# Side-chain edits in a nanobody against a Nocardiopsis SnoaL-like protein

The site on this SnoaL-like domain-containing protein from *Nocardiopsis* posed a problem of mixed chemistry. Its largely helical surface combined aliphatic side chains with histidines, acids and arginines, so a binder had to cover nonpolar patches without stranding polar groups away from water.

Target sequence: MGYPAERQRDLTVSALASTIGREHIRLSYEYLNRRDVEGYASLVDPVARFRGPGPRLARGPQAAAELLIGLLPETSTHTLHRIVIEDDQAAVSGTLTTADSTGHDFVDFFSISDHGLLLSWRRFLSA

Starting nanobody (VHH) sequence: EVQLVESGGGLVQTGDSLRLSCAASGSTSSIRLWAWFRQAPGKQRELVARVIGSENIAYADFAKVRFTISRDTAKQTVYLQMSSLRPEDTAVYYCAVFGGNTEYWGQGTQVTVSS

Folding the sequences together gives this model.
Amino acid sequence: MGYPAERQRDLTVSALASTIGREHIRLSYEYLNRRDVEGYASLVDPVARFRGPGPRLARGPQAAAELLIGLLPETSTHTLHRIVIEDDQAAVSGTLTTADSTGHDFVDFFSISDHGLLLSWRRFLSA
Amino acid sequence: EVQLVESGGGLVQTGDSLRLSCAASGSTSSIRLWAWFRQAPGKQRELVARVIGSENIAYADFAKVRFTISRDTAKQTVYLQMSSLRPEDTAVYYCAVFGGNTEYWGQGTQVTVSS
Repeated sequence: MGYPAERQRDLTVSALASTIGREHIRLSYEYLNRRDVEGYASLVDPVARFRGPGPRLARGPQAAAELLIGLLPETSTHTLHRIVIEDDQAAVSGTLTTADSTGHDFVDFFSISDHGLLLSWRRFLSA
Repeated sequence: EVQLVESGGGLVQTGDSLRLSCAASGSTSSIRLWAWFRQAPGKQRELVARVIGSENIAYADFAKVRFTISRDTAKQTVYLQMSSLRPEDTAVYYCAVFGGNTEYWGQGTQVTVSS
């Protein structure tokens, strides 16, 4: 048996994309924690634009993965608290814990393609 | 409309292997992504693995070493090869396909791994 009530709602364009998009978002943090560039790139849309600090903008899957992994402090780990998705937009809150057990709260914003791939990313950190 | 027919589930022992199959028929030209999900009793459905096209593969952490997803594009079929099965892999495994802002799900196939 499949997903009875969800199948009817999944006829809406946005609701269908968010099913697989949510799973791609969860996986993306698993890949970041492992520093898996190829794994991360497999979740990113070919026309993605990821915005890093300052003037940095990564275009496409490989560059996006390299940007995000390159920003990580050594031996840091993401723990997710909340994923909120509306239509093709998502917000993720969580904590980035470094090797000394210091936690840095973050919020990431994504947009998601029709196939649930990540199209854009921007991170906001607590002061 | 797409129809999915799953097969290959069953009762096996710890350490065994199983191969799940899912054949898609109907209006398959819009399908871009093939996936396996699973749902254990009392747990939420979780992604196991998915493939976009023929070579863009992603796995959940628990599956990365022990499971392999593959496609036969001529048969419009996706497979999940599961090896070194453990009791915690016991679940209903669902095939799903995605494309054009639509998704279709199979009825699920039970995999039970005894100790």

All structures and outcomes were predicted computationally, and none was tested experimentally. Residues were numbered sequentially along each chain, not by an antibody scheme. Each variant was built from and compared with the best design at that point, called the template.

## 1. N56Q and E103I

The N56Q/E103I variant was predicted to engage the target far less strongly than the template, the starting nanobody. In the binder, Asn56 of CDR2 had grazed target Ser42, while Glu103 of CDR3 had packed against target Thr19 and hydrogen-bonded to it. Isoleucine cannot form that side-chain bond, which may have contributed, but the variant could not be placed reliably.

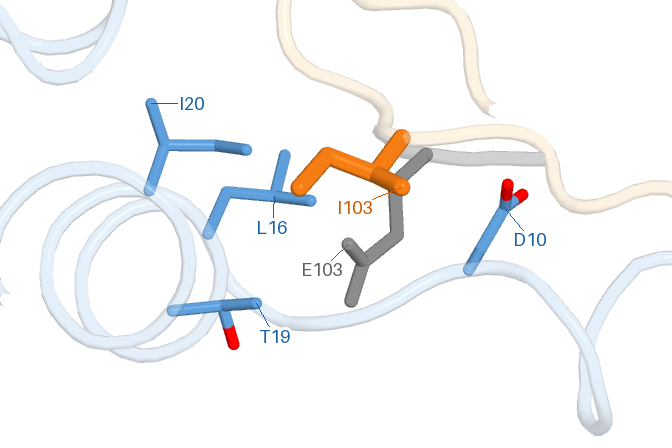
E103I, with the old side chain in gray, the new one in orange, and target Asp10, Leu16, Thr19 and Ile20 in blue. Dashes in these pictures mark polar contacts in a single prediction; the text follows the consensus of the predictions, so the two can differ.

## 2. R50G and N56G

The sequence containing R50G and N56G was modelled as binding much more loosely. Arg50 in CDR2 had hydrogen-bonded to target His24 and the backbone of Ser42, the residue that binder Asn56 brushed. No dependable pose emerged. The glycines removed both side chains and may also have made CDR2 too flexible.

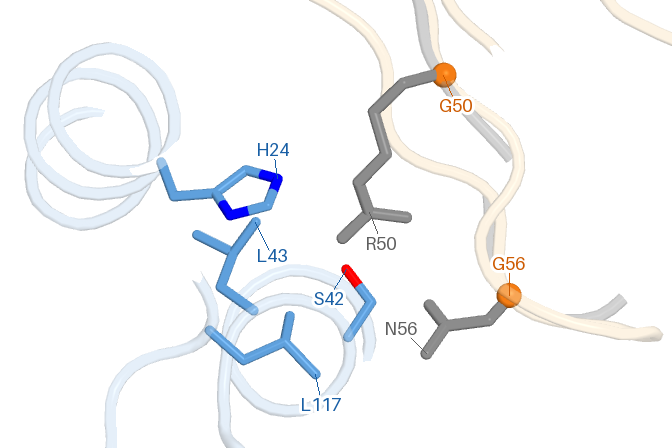
R50G and N56G laid onto the template's pose, with target His24, Ser42, Leu43 and Leu117.

## 3. N101Y and E103M

Comparing N101Y/E103M with the template gave the template a large advantage in predicted binding. In CDR3, Asn101 had rested against target Val13, and Glu103 against Thr19. Added bulk at 101 or lost hydrogen bonding at 103 could have been responsible, but the new contacts were too uncertain to tell.

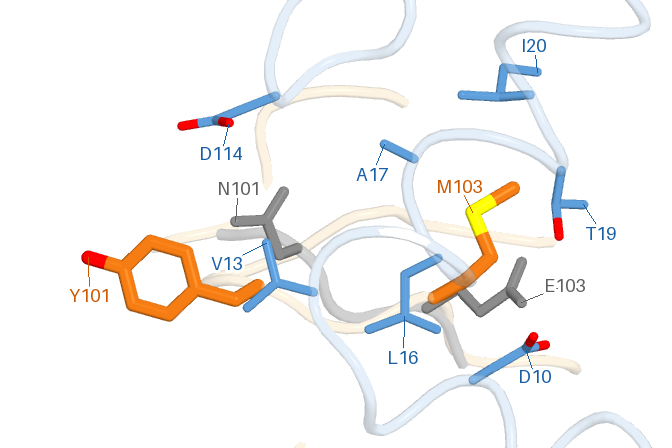
N101Y and E103M laid onto the template's pose, with target residues including Val13, Leu16 and Thr19.

## 4. N101G and E103D

The N101G/E103D variant was computed to engage the target less strongly than the template did. Glycine removed the side chain that had met target Val13, and aspartate kept the charge of binder Glu103 with less reach toward target Thr19. The loss was milder than with tyrosine and methionine at these positions, although the pose again remained unresolved.

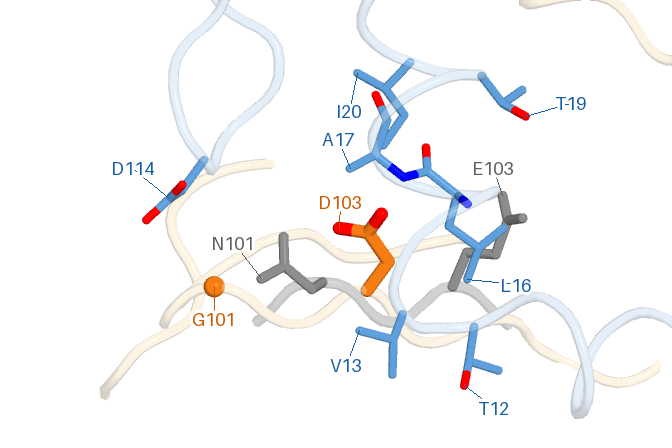
E103D and N101G, with target residues including Val13, Leu16 and Thr19.

## 5. R32T and A58L

The sequence containing R32T and A58L was expected to bind much more loosely. Arg32 in CDR1 had lain against target His115, and Ala58 in CDR2 had lightly touched target Leu27, Tyr31, Ser42 and Leu43. Threonine may have been too short, or leucine too large for its surroundings. There was no trustworthy structure to distinguish these explanations.

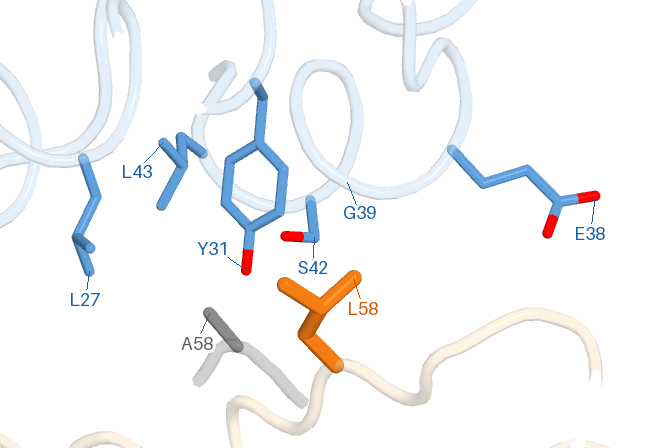
A58L, with target residues including Leu27, Tyr31, Ser42 and Leu43.

## 6. N56K and F98Y

Between N56K/F98Y and the template, predicted binding heavily favored the template. Phe98 in CDR3 had packed against target Thr19 and Ile20. Tyrosine added a hydroxyl to that ring, potentially costly if buried without a partner, while lysine put a charge where binder Asn56 had skimmed target Ser42. The variant's placement was uncertain, and neither edit could be singled out.

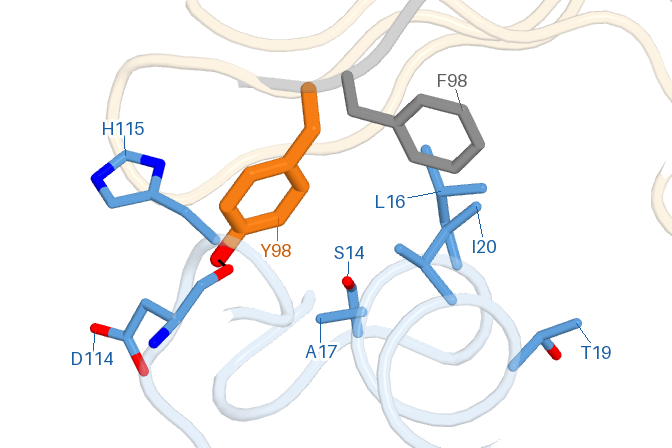
F98Y, with target residues including Thr19, Ile20, Asp114 and His115.

## 7. T102L and E103K

The T102L/E103K variant was predicted to engage the target less strongly than the template did. Thr102 in CDR3 had made no consistent contact, and leucine only grazed target Thr12. Binder Lys103 lost the glutamate's hydrogen bond and packing, merely brushing target Gln8, Ala15 and Thr19.

The pose shifted, and framework Lys64 no longer sat near the like-charged target Arg34. Any relief from that repulsion apparently did not repay the weaker CDR3 contacts.

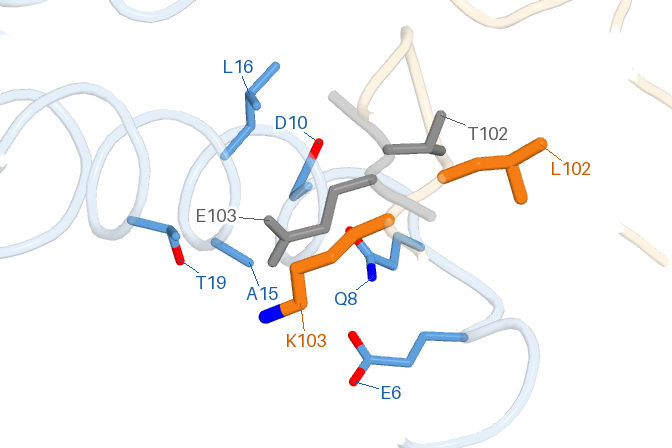
E103K and T102L, with target residues including Gln8, Ala15 and Thr19.

## 8. A58S and F98L

The sequence containing A58S and F98L bound much more loosely in the prediction, with no reliable pose. Serine introduced a polar group where binder Ala58 had approached target Leu27, Tyr31 and Leu43, and leucine replaced the ring that had covered target Thr19 and Ile20. A hydroxyl may have suited those nonpolar neighbors poorly, but the paired edits left the cause open.

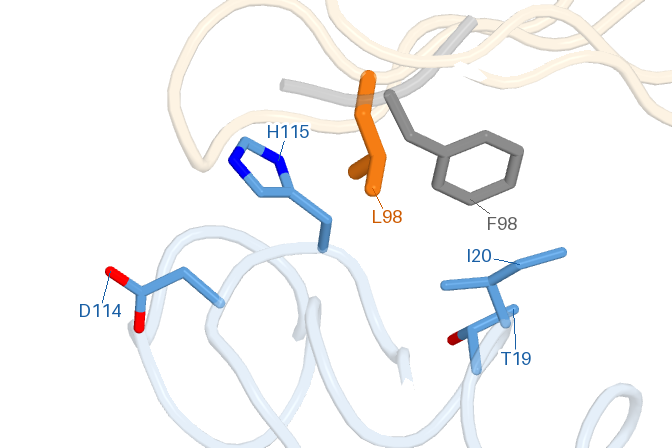
F98L laid onto the template's pose, with target Thr19, Ile20, Asp114 and His115.

## 9. R50K and Y59R

For R50K/Y59R against the template, the computed binding advantage lay with the template by a wide margin. No convincing complex was obtained. Lysine kept the charge of binder Arg50 but lacked the branched guanidinium group, which plausibly helped bridge target His24 and Ser42. Tyr59 in CDR2 had bonded to target Tyr31 through its own backbone, so any effect of arginine on that bond would have been indirect.

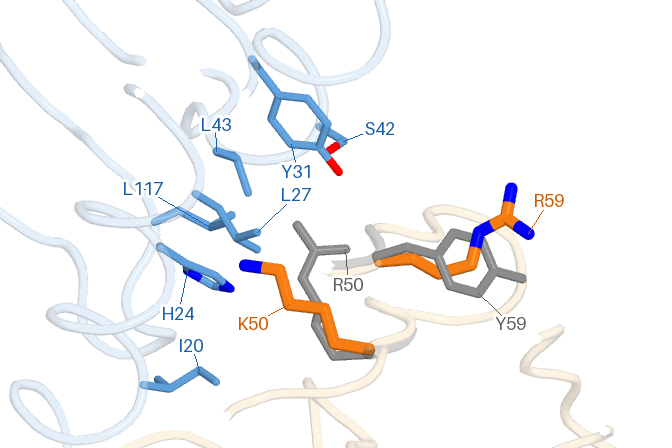
R50K and Y59R laid onto the template's pose, with target residues including His24, Tyr31 and Ser42.

## 10. F98Y and Y104Q

The F98Y/Y104Q variant was modelled as engaging the target less strongly than the template did. Whereas binder Phe98 had met target Thr19 and Ile20, Tyr98 lay against Leu16, Asp114 and His115 and hydrogen-bonded to the Asp114 backbone. Gln104 in CDR3 grazed target Leu16, where tyrosine had made no lasting contact. Framework Phe37 also lost its packing against target Glu23. The new hydrogen bond thus seemed insufficient to offset the packing given up.

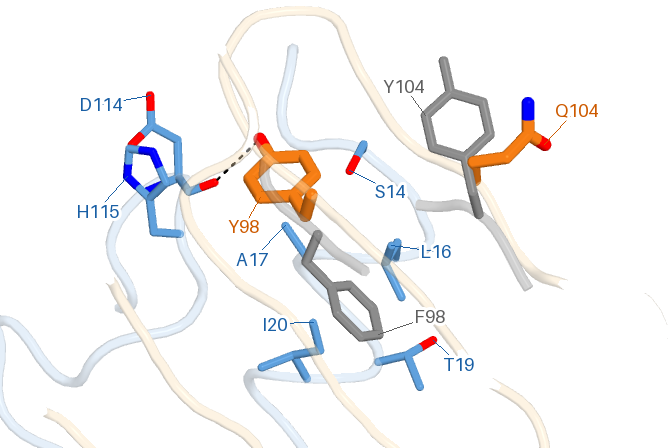
F98Y and Y104Q, with target residues including Leu16, Ile20, Asp114 and His115.

## 11. R50T and N56E

The sequence containing R50T and N56E was predicted to bind far more loosely, and its orientation was undetermined. Threonine was probably too short to reproduce the bonds from binder Arg50 to target His24 and Ser42, and glutamate added negative charge to CDR2. Glycine, lysine and threonine at position 50 had each accompanied a large loss, suggesting a need for arginine, although each came with another edit.

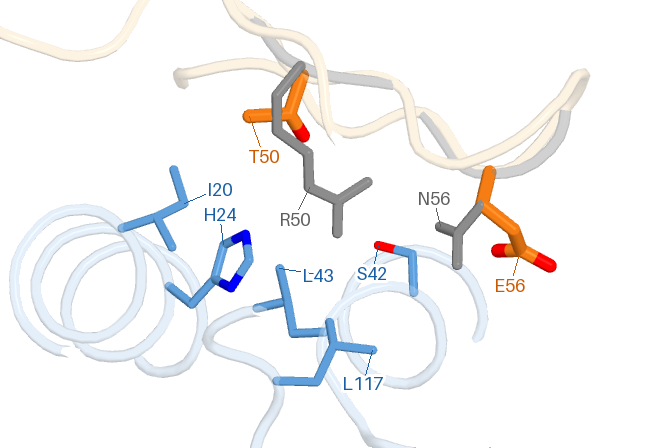
R50T and N56E laid onto the template's pose, with target residues including His24, Ser42 and Leu117.

## 12. I52L and Y104G

Comparing I52L/Y104G with the template gave roughly a tie in predicted binding, so the starting design remained the template. Ile52 in CDR2 had packed against target Leu117, and leucine kept that contact while also reaching His115. Neither tyrosine nor glycine at binder position 104 touched the target consistently. Both a similar hydrophobe at 52 and the loss of an unengaged ring appeared tolerable.

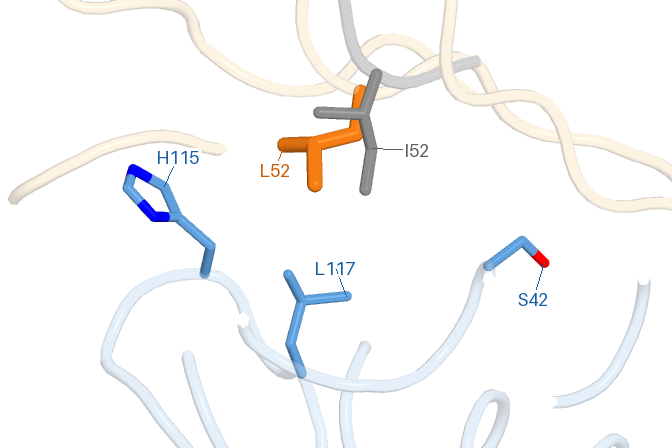
I52L, with target Ser42, His115 and Leu117.

## 13. R32F and Y104L

The R32F/Y104L variant was predicted to engage the target more strongly than the template did, and it became the new template. Binder Arg32 had packed against target His115 alone, whereas Phe32 covered Leu117 as well. A flat, uncharged ring plausibly suited this histidine and leucine patch better than a flexible cation. Binder position 104 still made no stable contact, making R32F the likelier contributor, though it was not tested alone.

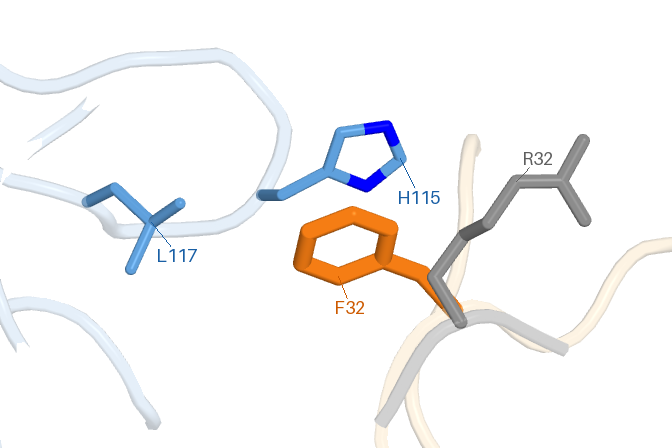
R32F, with target His115 and Leu117.

## 14. F98L and N101G

The sequence containing F98L and N101G was computed to bind more tightly, and both edits were carried forward. Binder Leu98 packed against target Ala17, Ile20 and His115 rather than Thr19 and Ile20. Gly101 gave up the asparagine's light contact with target Val13 and Leu16.

The binder also shifted. Its Phe37 gained packing with target Ile20, its Ala96 met Leu16, and its Leu47 backbone bonded to Glu23. Backbone bonds from binder Tyr59 to target Tyr31 and from binder Asp61 to target Glu30 were lost. Smaller CDR3 side chains may have let the framework settle against the helix. Both edits had appeared in weaker predicted binders (variants 4 and 8), so their effects probably depended on the accompanying residues.

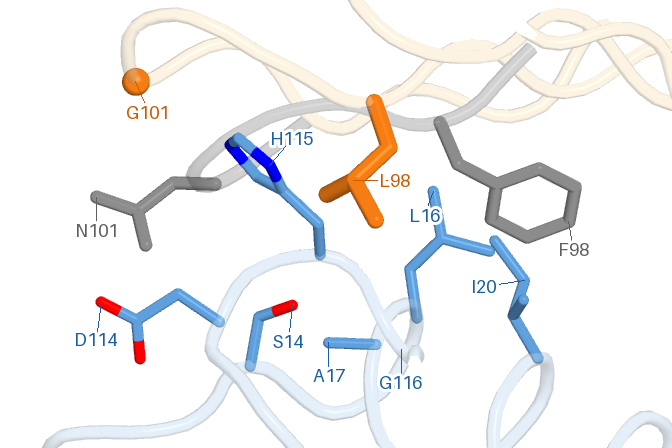
F98L and N101G, with target residues including Leu16, Ala17, Ile20 and His115.

## 15. Y59I and E103G

Between Y59I/E103G and the template, the advantage in predicted binding went to the variant, and both edits were kept. Binder Tyr59 had only brushed target Leu27 and Tyr31. With Ile59, the backbone bond to Tyr31 returned, as did the one from binder Asp61 to target Glu30.

In this template, binder Glu103 had hydrogen-bonded to target Ser14 instead of Thr19 and packed against Ser14 and Leu16. Glycine only grazed Leu16. The restored backbone bonds may have outweighed that loss. Earlier replacements of Glu103 had all accompanied poorer outcomes, but they began from a different pose and had different partner edits.

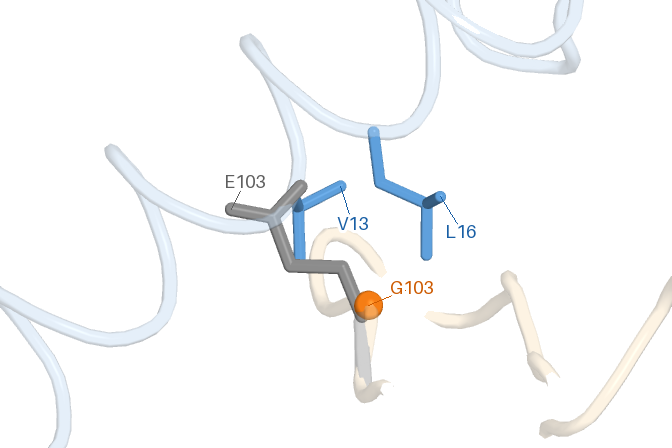
E103G, with the previous binder laid onto the new pose and target Val13 and Leu16 shown.

## The resulting design and the site's preferences

Variant 15 was the best design overall, combining R32F, Y59I, F98L, N101G, E103G and Y104L. It was predicted to bind far better than the starting nanobody, and its interface was modelled with confidence.

Final sequence: EVQLVESGGGLVQTGDSLRLSCAASGSTSSIFLWAWFRQAPGKQRELVARVIGSENIAIADFAKVRFTISRDTAKQTVYLQMSSLRPEDTAVYYCAVLGGGTGLWGQGTQVTVSS

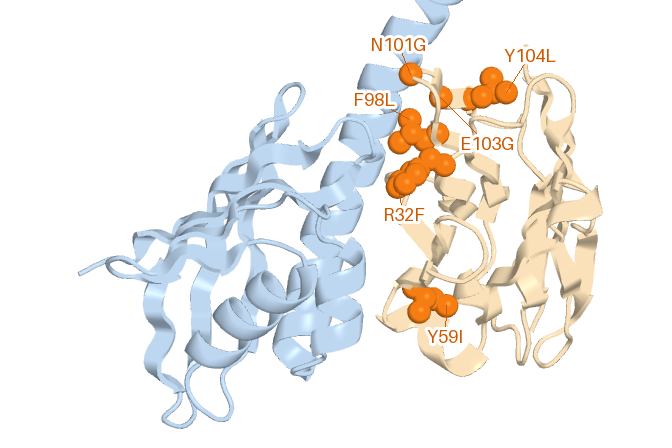
The final complex, with the target in pale blue, the binder in pale orange, and side chains that differ from the start as orange spheres.

The predictions favored hydrophobic binder side chains over two target patches. Phe32 and Ile52 covered the His115 and Leu117 patch, with leucine apparently acceptable at 52. Leu33, Phe37 and Leu98 gathered around target Ile20. Leu98 also reached target Val13, Ala17 and His115, while framework Trp105 lay against Leu16 and Thr19.

The favored polar contacts were those from binder Arg50 to target His24 and Ser42, and a salt bridge from binder Asp61 to target Arg34. The backbones of binder Leu47, Ile59 and Asp61 bonded to target Glu23, Tyr31 and Glu30, respectively. Like charges remained close, with binder Asp61 near target Glu30 and binder Lys64 near target Arg34. Glycine suited binder positions 101 and 103 in the final context, and position 104 needed no target contact.

The predictions argued against replacing binder Arg50 or Ala58, placing tyrosine at 98, or changing Glu103 while it still bonded to target Thr19. Because every variant carried paired edits, these cautions applied to the combinations tested and only tentatively to single residues.